# Designing a nanobody against an LGFP repeat protein

A protein surface rich in arginine and lysine poses a chemical problem. Its long, flexible side chains are well solvated by water, and a binder that covers them must offer something in return while also fitting the aromatic, aliphatic and acidic groups among them. The site considered here is such a surface, on an LGFP repeat-containing protein from Brevibacterium, and the binder is a nanobody.

The target sequence, which may be one domain of the protein: MSGIISYSAGTGAWSIYGPIGRAWKADGWERSAARLPTSNQDCGLIRGGCYQKFEGGSMHWTQSTGAHFTQGRIQRAWRTQGYERGRLGYPTSDEYSSGANKRQNYEGGYILWSSKAGARIFYS

The starting nanobody: QVKLQQSGGGLVQPGGSLRLSCAASESISSDDFMGWYRQAPGNQRELVATILPGGRIVYADSVKGRFTISRDNAKNTVYLQMNNLEPGDTAVYYCNLEVLISDDDTERYWGQGTQVTVSS

Backbone model:
Amino acid sequence: MSGIISYSAGTGAWSIYGPIGRAWKADGWERSAARLPTSNQDCGLIRGGCYQKFEGGSMHWTQSTGAHFTQGRIQRAWRTQGYERGRLGYPTSDEYSSGANKRQNYEGGYILWSSKAGARIFYS
Amino acid sequence: QVKLQQSGGGLVQPGGSLRLSCAASESISSDDFMGWYRQAPGNQRELVATILPGGRIVYADSVKGRFTISRDNAKNTVYLQMNNLEPGDTAVYYCNLEVLISDDDTERYWGQGTQVTVSS
């Protein structure tokens, strides 16, 4: 079985497969922060990248970075930098706590977020 | 659903110029991404140029100074002016539009692709 179809009346029917599908399942399927998929994978991204949309955010994968979920304020900040097209490139980590901040690492730097300071972008 | 219609392209000698166009079937806002990508046989798709939300432009290093991206909002069209073309610019060129659906969601649309061939 190369993949499965996710269905709900609210989100529709979407395929789950490959490294993104494995990461989603490892995170806990629909119980993860991603919840249910809302698109199929698009593997036409630069440098051989793929992404898939979910109710909670998006998952991006390349062979070098692995699959990583982006969401919320950090994802919005990544968008202002051009998503994978910009200087930051693809995410290289999941979001994690770093002191009072949430942090997510990227090929070209990282993003910090806190409710007090908002999103801040740092380039390597 | 947005449709992207590409035009332009073709065969050109080294040093020549071409202009690509990509017309969107719906209005394009300043919150959307518009850009050009290319893919040569055996290679991964690469960014050529994109206009980010807010109007900042990003070019691939390999095309800086030779290619210019622009857009005409009244016509919902993005252009790629390609000057001083080299054999290494030979590829299928795709336009891309990424539309903001909500604060946390976007939708990407791809044009049909246009062959550009720079013959030695």

Residues are numbered sequentially along each chain, not by an antibody scheme. All structures and outcomes are computed by structure prediction rather than measured.

In the starting model, the binder's framework lies against the target loop running from D42 to G48, while CDR1 and CDR2 approach the target between R79 and R85. CDR3 reaches across the target's helical R76 and R79, its strand residues Y51 and K53, and the loop bearing Y83, E84 and R85. Each trial modifies the incumbent, the best design so far, and is compared with it.

## Trial 1: N96Y

The binder's N96, at the base of CDR3, forms a hydrogen bond with the target's R85. Substituting tyrosine gives a large predicted loss, and the starting design remains the incumbent.

The variant has no reliably modelled binding position. Tyrosine can also form hydrogen bonds, but its ring may be too bulky for the space beside R85.

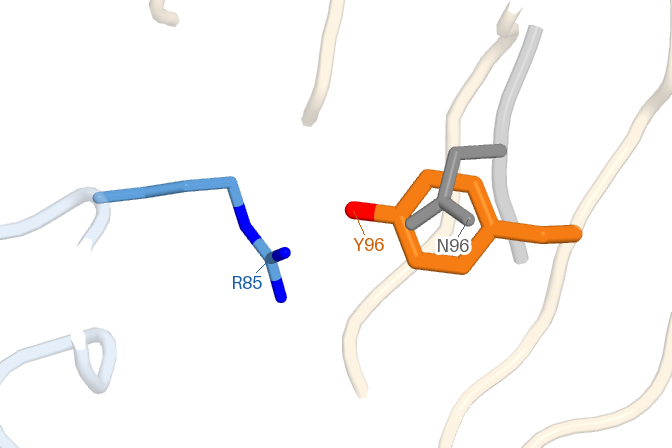
N96Y beside the target's R85, with the old side chain in gray, the new one in orange and target residues in blue. Dashes in these pictures mark polar contacts in a single prediction; the text goes by what most predictions agree on, which may be fewer bonds.

## Trial 2: F33G and R108K

In CDR1, F33 rests against the target's R79, G82, Y83 and R85. In CDR3, R108 lies on the target's L45 and Y51 and forms a salt bridge with E84, despite the nearby positive charge of R85. With glycine and lysine in their places, the modelled interface deteriorates sharply, and neither is kept.

The binder's placement becomes uncertain. Glycine removes a whole ring, while lysine preserves the charge but lacks arginine's flat guanidinium group. Either or both could be responsible.

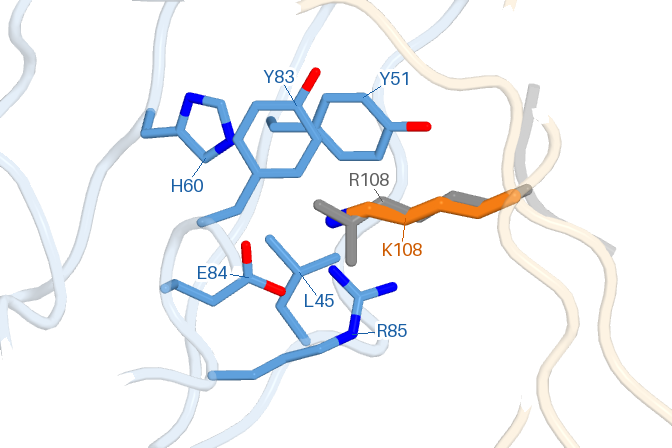
R108K, superimposed on the earlier design's pose, with the target's L45, Y51, H60, Y83, E84 and R85.

## Trial 3: L100F and D103E

Within CDR3, L100 touches the target's R79 and D103 touches its R76. Changing them to phenylalanine and glutamate is predicted to strengthen binding, and this variant becomes the incumbent.

F100 still lies against R79, and E103 adds a salt bridge to its contact with R76, although the binder's T106 slips off the target's Y83. An aromatic face suits arginine, and glutamate's extra methylene may bring its charge within reach. The trial cannot divide the credit between them.

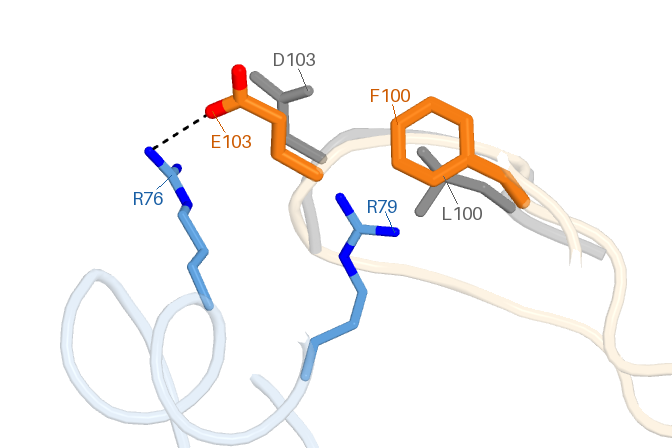
L100F and D103E with the target's R76 and R79.

## Trial 4: T106M

The backbone of T106 in CDR3 is hydrogen-bonded to the target's K53. Methionine here produces a large predicted loss and is discarded.

No dependable complex emerges. Since methionine has the same backbone groups, that hydrogen bond does not readily explain the result. The short, branched threonine may help shape the loop.

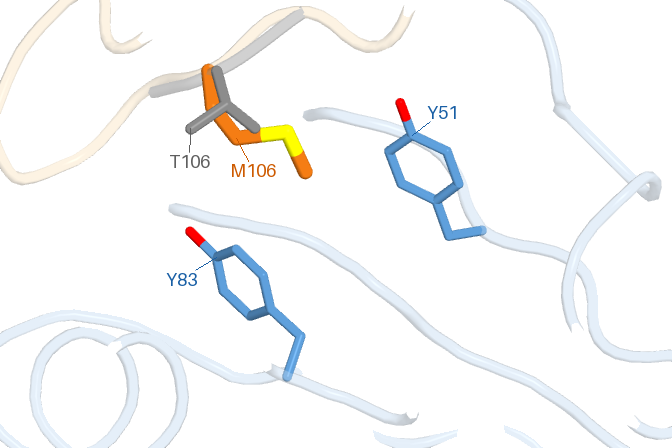
T106M near the target's Y51 and Y83.

## Trial 5: D31N

D31 in CDR1 makes a backbone hydrogen bond to the target's R79 in the starting model, but only grazes it in the incumbent. With asparagine, the modelled interface improves, and N31 is carried forward.

The backbone hydrogen bond returns. Removing a negative charge near an arginine might seem unhelpful, but D31 forms no salt bridge with it. The neutral amide may let the loop settle closer.

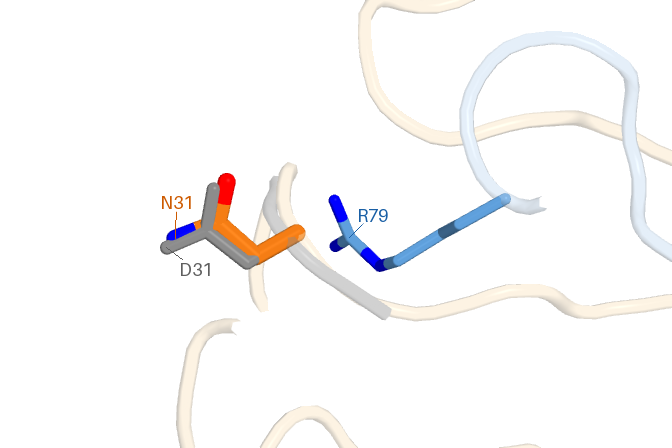
D31N beside the target's R79.

## Trial 6: F33K

Lysine alone now replaces the F33 ring that contacts the target's R79, G82, Y83 and R85. This is predicted to weaken binding greatly, so F33 stays.

The prediction cannot place the variant with confidence. Lysine probably both surrenders the ring's broad contact and brings an unwelcome positive charge between arginines.

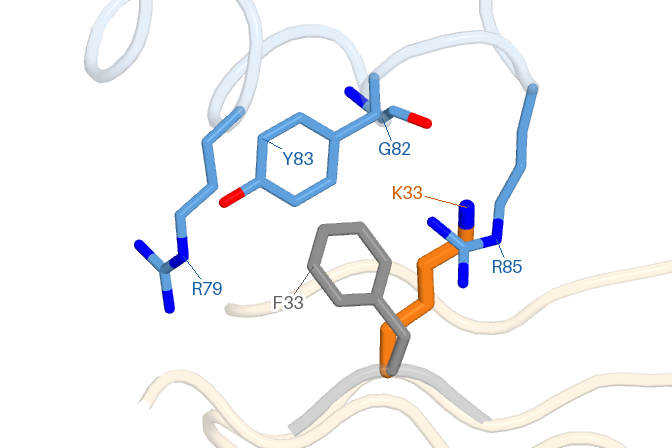
F33K, superimposed on the earlier design's pose, with the target's R79, G82, Y83 and R85.

## Trial 7: R108N

Asparagine replaces R108, which spans the target's L45, Y51 and E84 and sits close to R85. The result is a large predicted loss, and the incumbent stands.

The binding arrangement is left unresolved. Any relief from repulsion by R85 seems outweighed, probably because a short, neutral amide can neither cover L45 and Y51 nor form a salt bridge with E84.

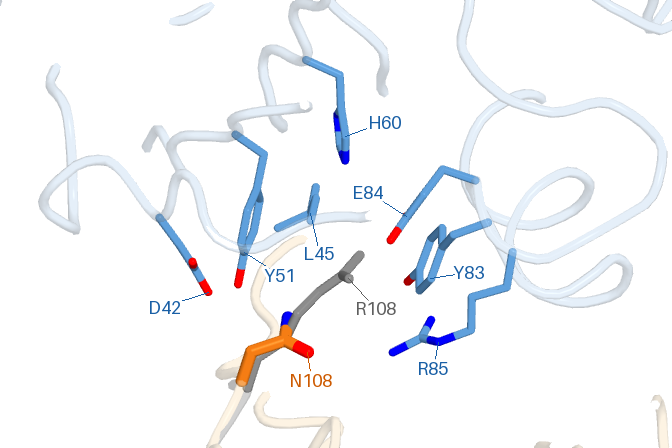
R108N, superimposed on the earlier design's pose, among target residues including L45, Y51, E84 and R85.

## Trial 8: L52F

L52 in CDR2 makes only marginal contact with the target's G82 in the incumbent. Phenylalanine brings a predicted gain and is adopted.

F52 lies against both G82 and R85 of the target. Glycine has no side chain, so it plausibly leaves room for a flat ring to approach. The binder's L47 also meets R85, and its T106 regains the target's Y83. The hydrogen bond from the binder's N96 to R85 disappears, which suggests that this bond is dispensable when the packing improves.

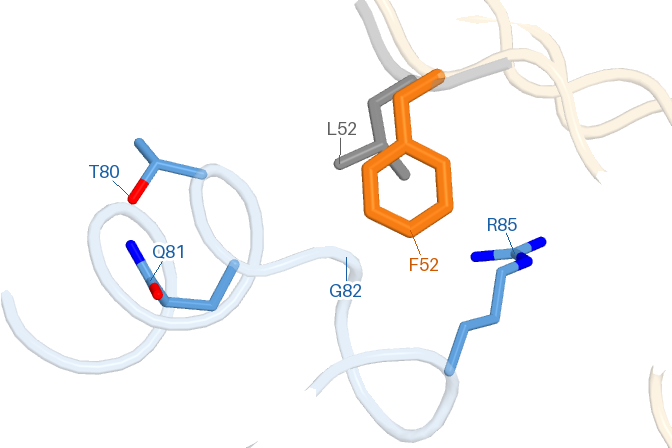
L52F with the target's T80, Q81, G82 and R85.

## Trial 9: F33W

Tryptophan offers a larger aromatic surface in place of F33, still nestled against the target's R79, G82, Y83 and R85. The modelled interface deteriorates markedly, and phenylalanine is retained.

W33 touches the same residues, and the binder's E103 gains a backbone hydrogen bond to R79. However, the binder's N31 loses its bond to R79, and its L47 and F52 both lose contact with R85. The larger ring appears to keep its own contacts at its neighbours' expense.

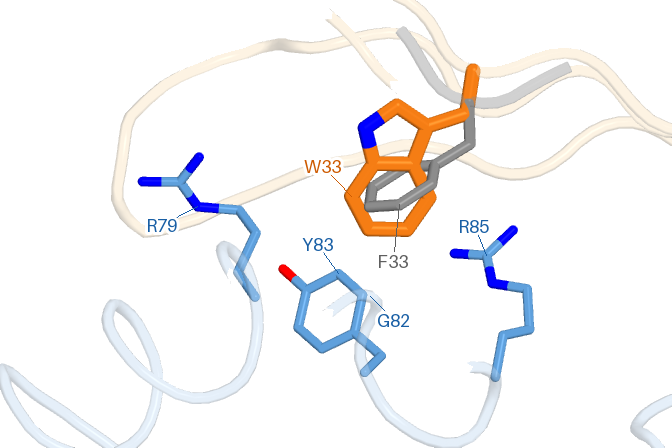
F33W against the target's R79, G82, Y83 and R85.

## Trial 10: R108N

Asparagine is tried again, now with F52 present, in place of the arginine that contacts the target's L45, Y51 and E84. It is again predicted to weaken binding severely and is set aside.

The complex remains ill defined. The added packing around the target's R85 apparently cannot compensate for losing this arginine.

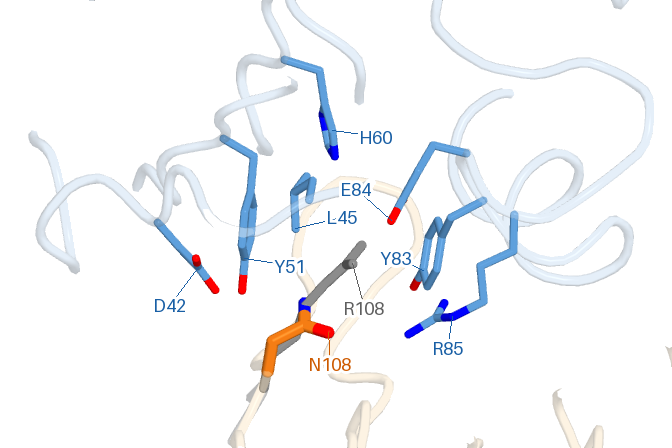
R108N, superimposed on the pose of the design carrying F52, among target residues including L45, Y51, E84 and R85.

## Trial 11: R108L

Leucine puts a purely hydrophobic side chain where R108 meets the target's L45 and Y51 and pairs with E84. A large predicted loss follows, leaving the incumbent unchanged.

No trustworthy binding position is found. Leucine might suit L45 and Y51, but it lacks arginine's reach and charge, so hydrophobicity alone seems insufficient.

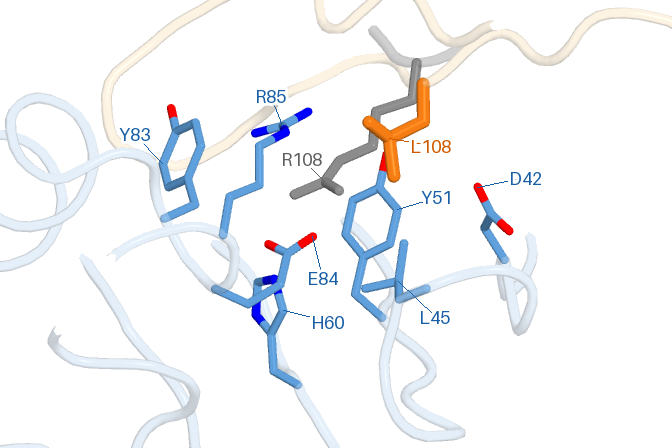
R108L, superimposed on the earlier design's pose, among target residues including L45, Y51, E84 and R85.

## Trial 12: D105H

D105 in CDR3 forms a salt bridge with the target's K53. With histidine, the modelled interface deteriorates substantially, so aspartate stays.

H105 merely brushes the target's F54 and E55, and the binder's L47 and F52 lose their hold on the target's R85. A mostly neutral imidazole cannot replace the ion pair, and its loss may shift the binder as a whole.

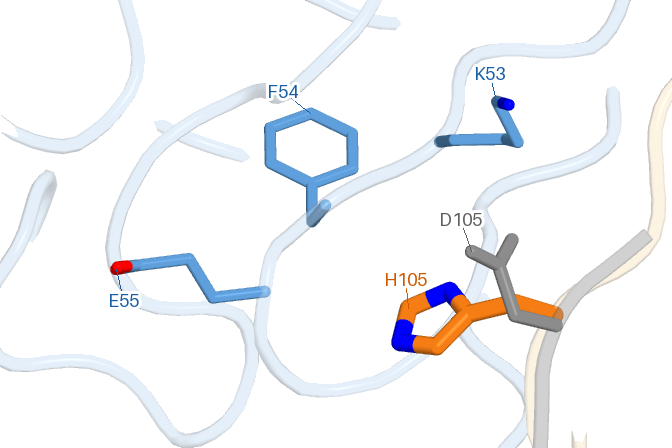
D105H near the target's K53, F54 and E55.

## Trial 13: E98I

E98 in CDR3 rests on the target's Y83 and forms a salt bridge with R85. Isoleucine is predicted to weaken binding greatly and is not retained.

The variant's placement is unreliable. Isoleucine could still offer a surface to Y83, but it would probably leave R85 partly buried without a countercharge.

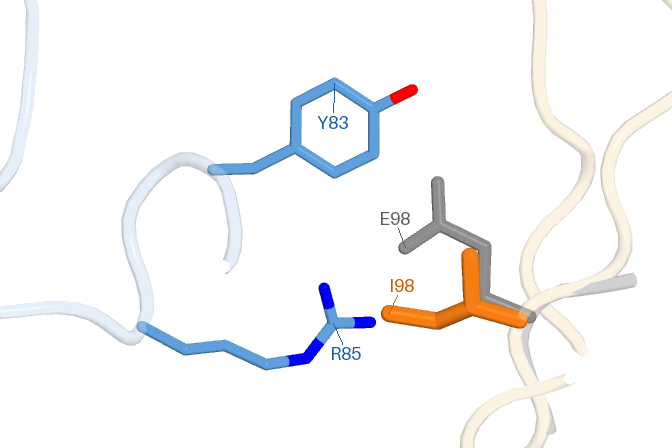
E98I, superimposed on the earlier design's pose, with the target's Y83 and R85.

## Trial 14: F33Q and F100W

Both phenylalanines contact the target's R79, and F33 also covers G82, Y83 and R85. Glutamine at 33 together with tryptophan at 100 gives a large predicted loss, and the incumbent holds.

There is no dependable model of the contacts. The earlier results at position 33 make glutamine a reasonable suspect, but the effect of F100W alone is unknown.

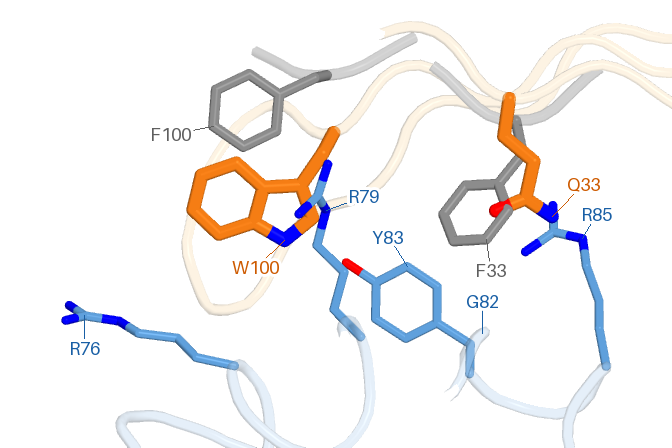
F33Q and F100W, superimposed on the earlier design's pose, with the target's R76, R79, G82, Y83 and R85.

## Trial 15: E103A

E103 lies along the target's R76 and forms a salt bridge with it. When it is shortened to alanine, the modelled interface deteriorates sharply, so glutamate remains.

The binder no longer has a well-defined position. Alanine removes both charge and contact surface, either of which may matter. This supports a role for E103 without showing how much of the gain in trial 3 it supplies.

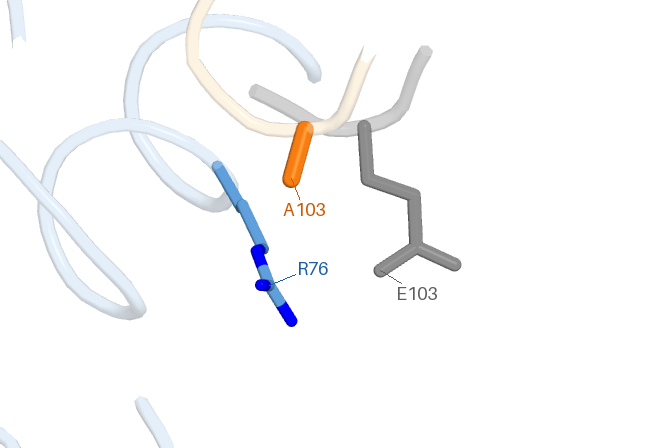
E103A, superimposed on the earlier design's pose, beside the target's R76.

## Trial 16: D104T

The neighbouring D104 also forms a salt bridge with the target's R76. Threonine yields a large predicted loss and is dropped.

T104 only skims the target's Q75. Elsewhere, the binder's N96 recovers its hydrogen bond to the target's R85, while its L47 loses contact with that arginine. A hydroxyl seems a poor replacement for the carboxylate, even with E103 next door.

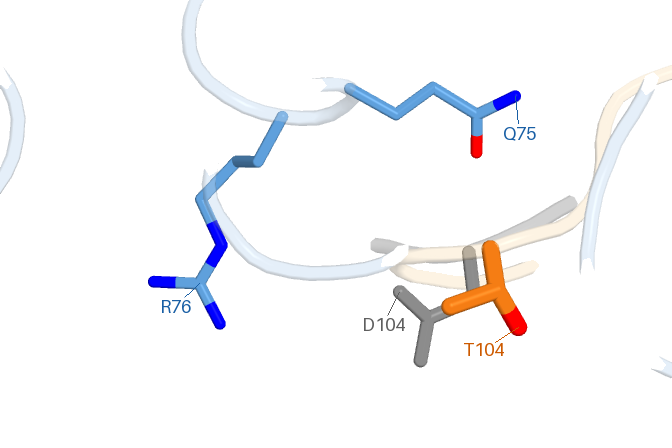
D104T near the target's Q75 and R76.

## Trial 17: R108E

Glutamate reverses the charge of R108, which contacts the target's L45 and Y51 and lies near both E84 and R85. The substitution is predicted to weaken binding severely, and arginine is kept.

The complex cannot be modelled with confidence. Glutamate might attract R85, but it would repel E84. As with asparagine and leucine, the likely cost is losing a long side chain that both packs and pairs with E84.

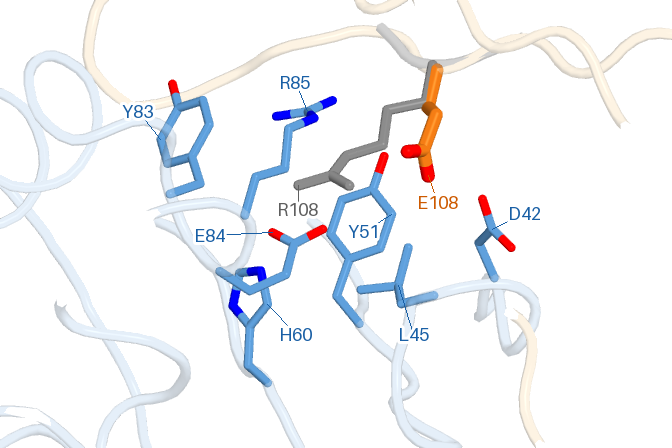
R108E, superimposed on the earlier design's pose, among target residues including L45, Y51, E84 and R85.

## The resulting design

The best design comes from trial 8 and carries D31N, L52F, L100F and D103E. It shows a large predicted gain over the start, and its interface is modelled with confidence.

Its sequence: QVKLQQSGGGLVQPGGSLRLSCAASESISSNDFMGWYRQAPGNQRELVATIFPGGRIVYADSVKGRFTISRDNAKNTVYLQMNNLEPGDTAVYYCNLEVFISEDDTERYWGQGTQVTVSS

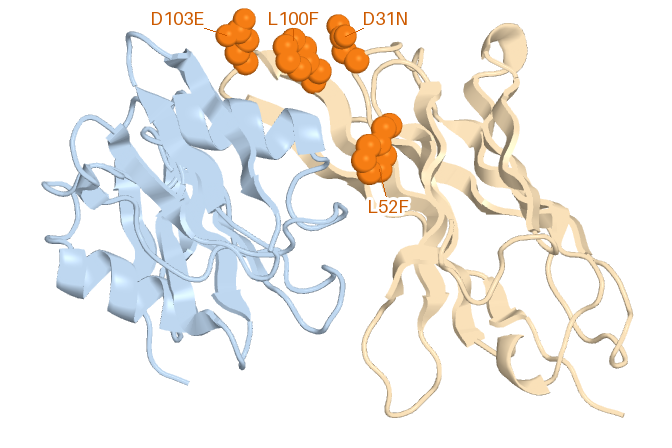
The final complex, with the target in pale blue, the binder in pale orange and side chains that differ from the start as orange spheres.

## What this target wants from a binder

The predictions favor acidic CDR3 residues facing the target's positive charges: E98 at R85, E103 and D104 at R76, and D105 at K53. The binder's E107 also pairs with K53, though it is untested. Acidity is not favored everywhere, since neutral N31 is preferred to aspartate where the contact with the target's R79 runs through the backbone.

They also favor well-fitted rings. The binder's F33 covers the target's R79, G82, Y83 and R85, and its F52 adds contact with G82 and R85. F100 lies on R79, although its benefit is seen only together with E103. At binder position 108, arginine is favored for reaching the target's L45, Y51 and E84, with lysine untested on its own.

The framework completes the modelled interface. The binder's Y37, Q44, R45 and W110 meet the target loop from D42 to G48, and its Y37 and L47 contact the target's R85. None of these is varied, so their preferences are unknown.

The predictions argue against neutralizing the tested salt-bridging acids, replacing F33 with lysine or tryptophan, putting a short, hydrophobic or acidic residue at 108, or introducing tyrosine at 96 or methionine at 106. Overall, they favor keeping the ion pairs and adding bulk only where it leaves neighbouring contacts largely intact.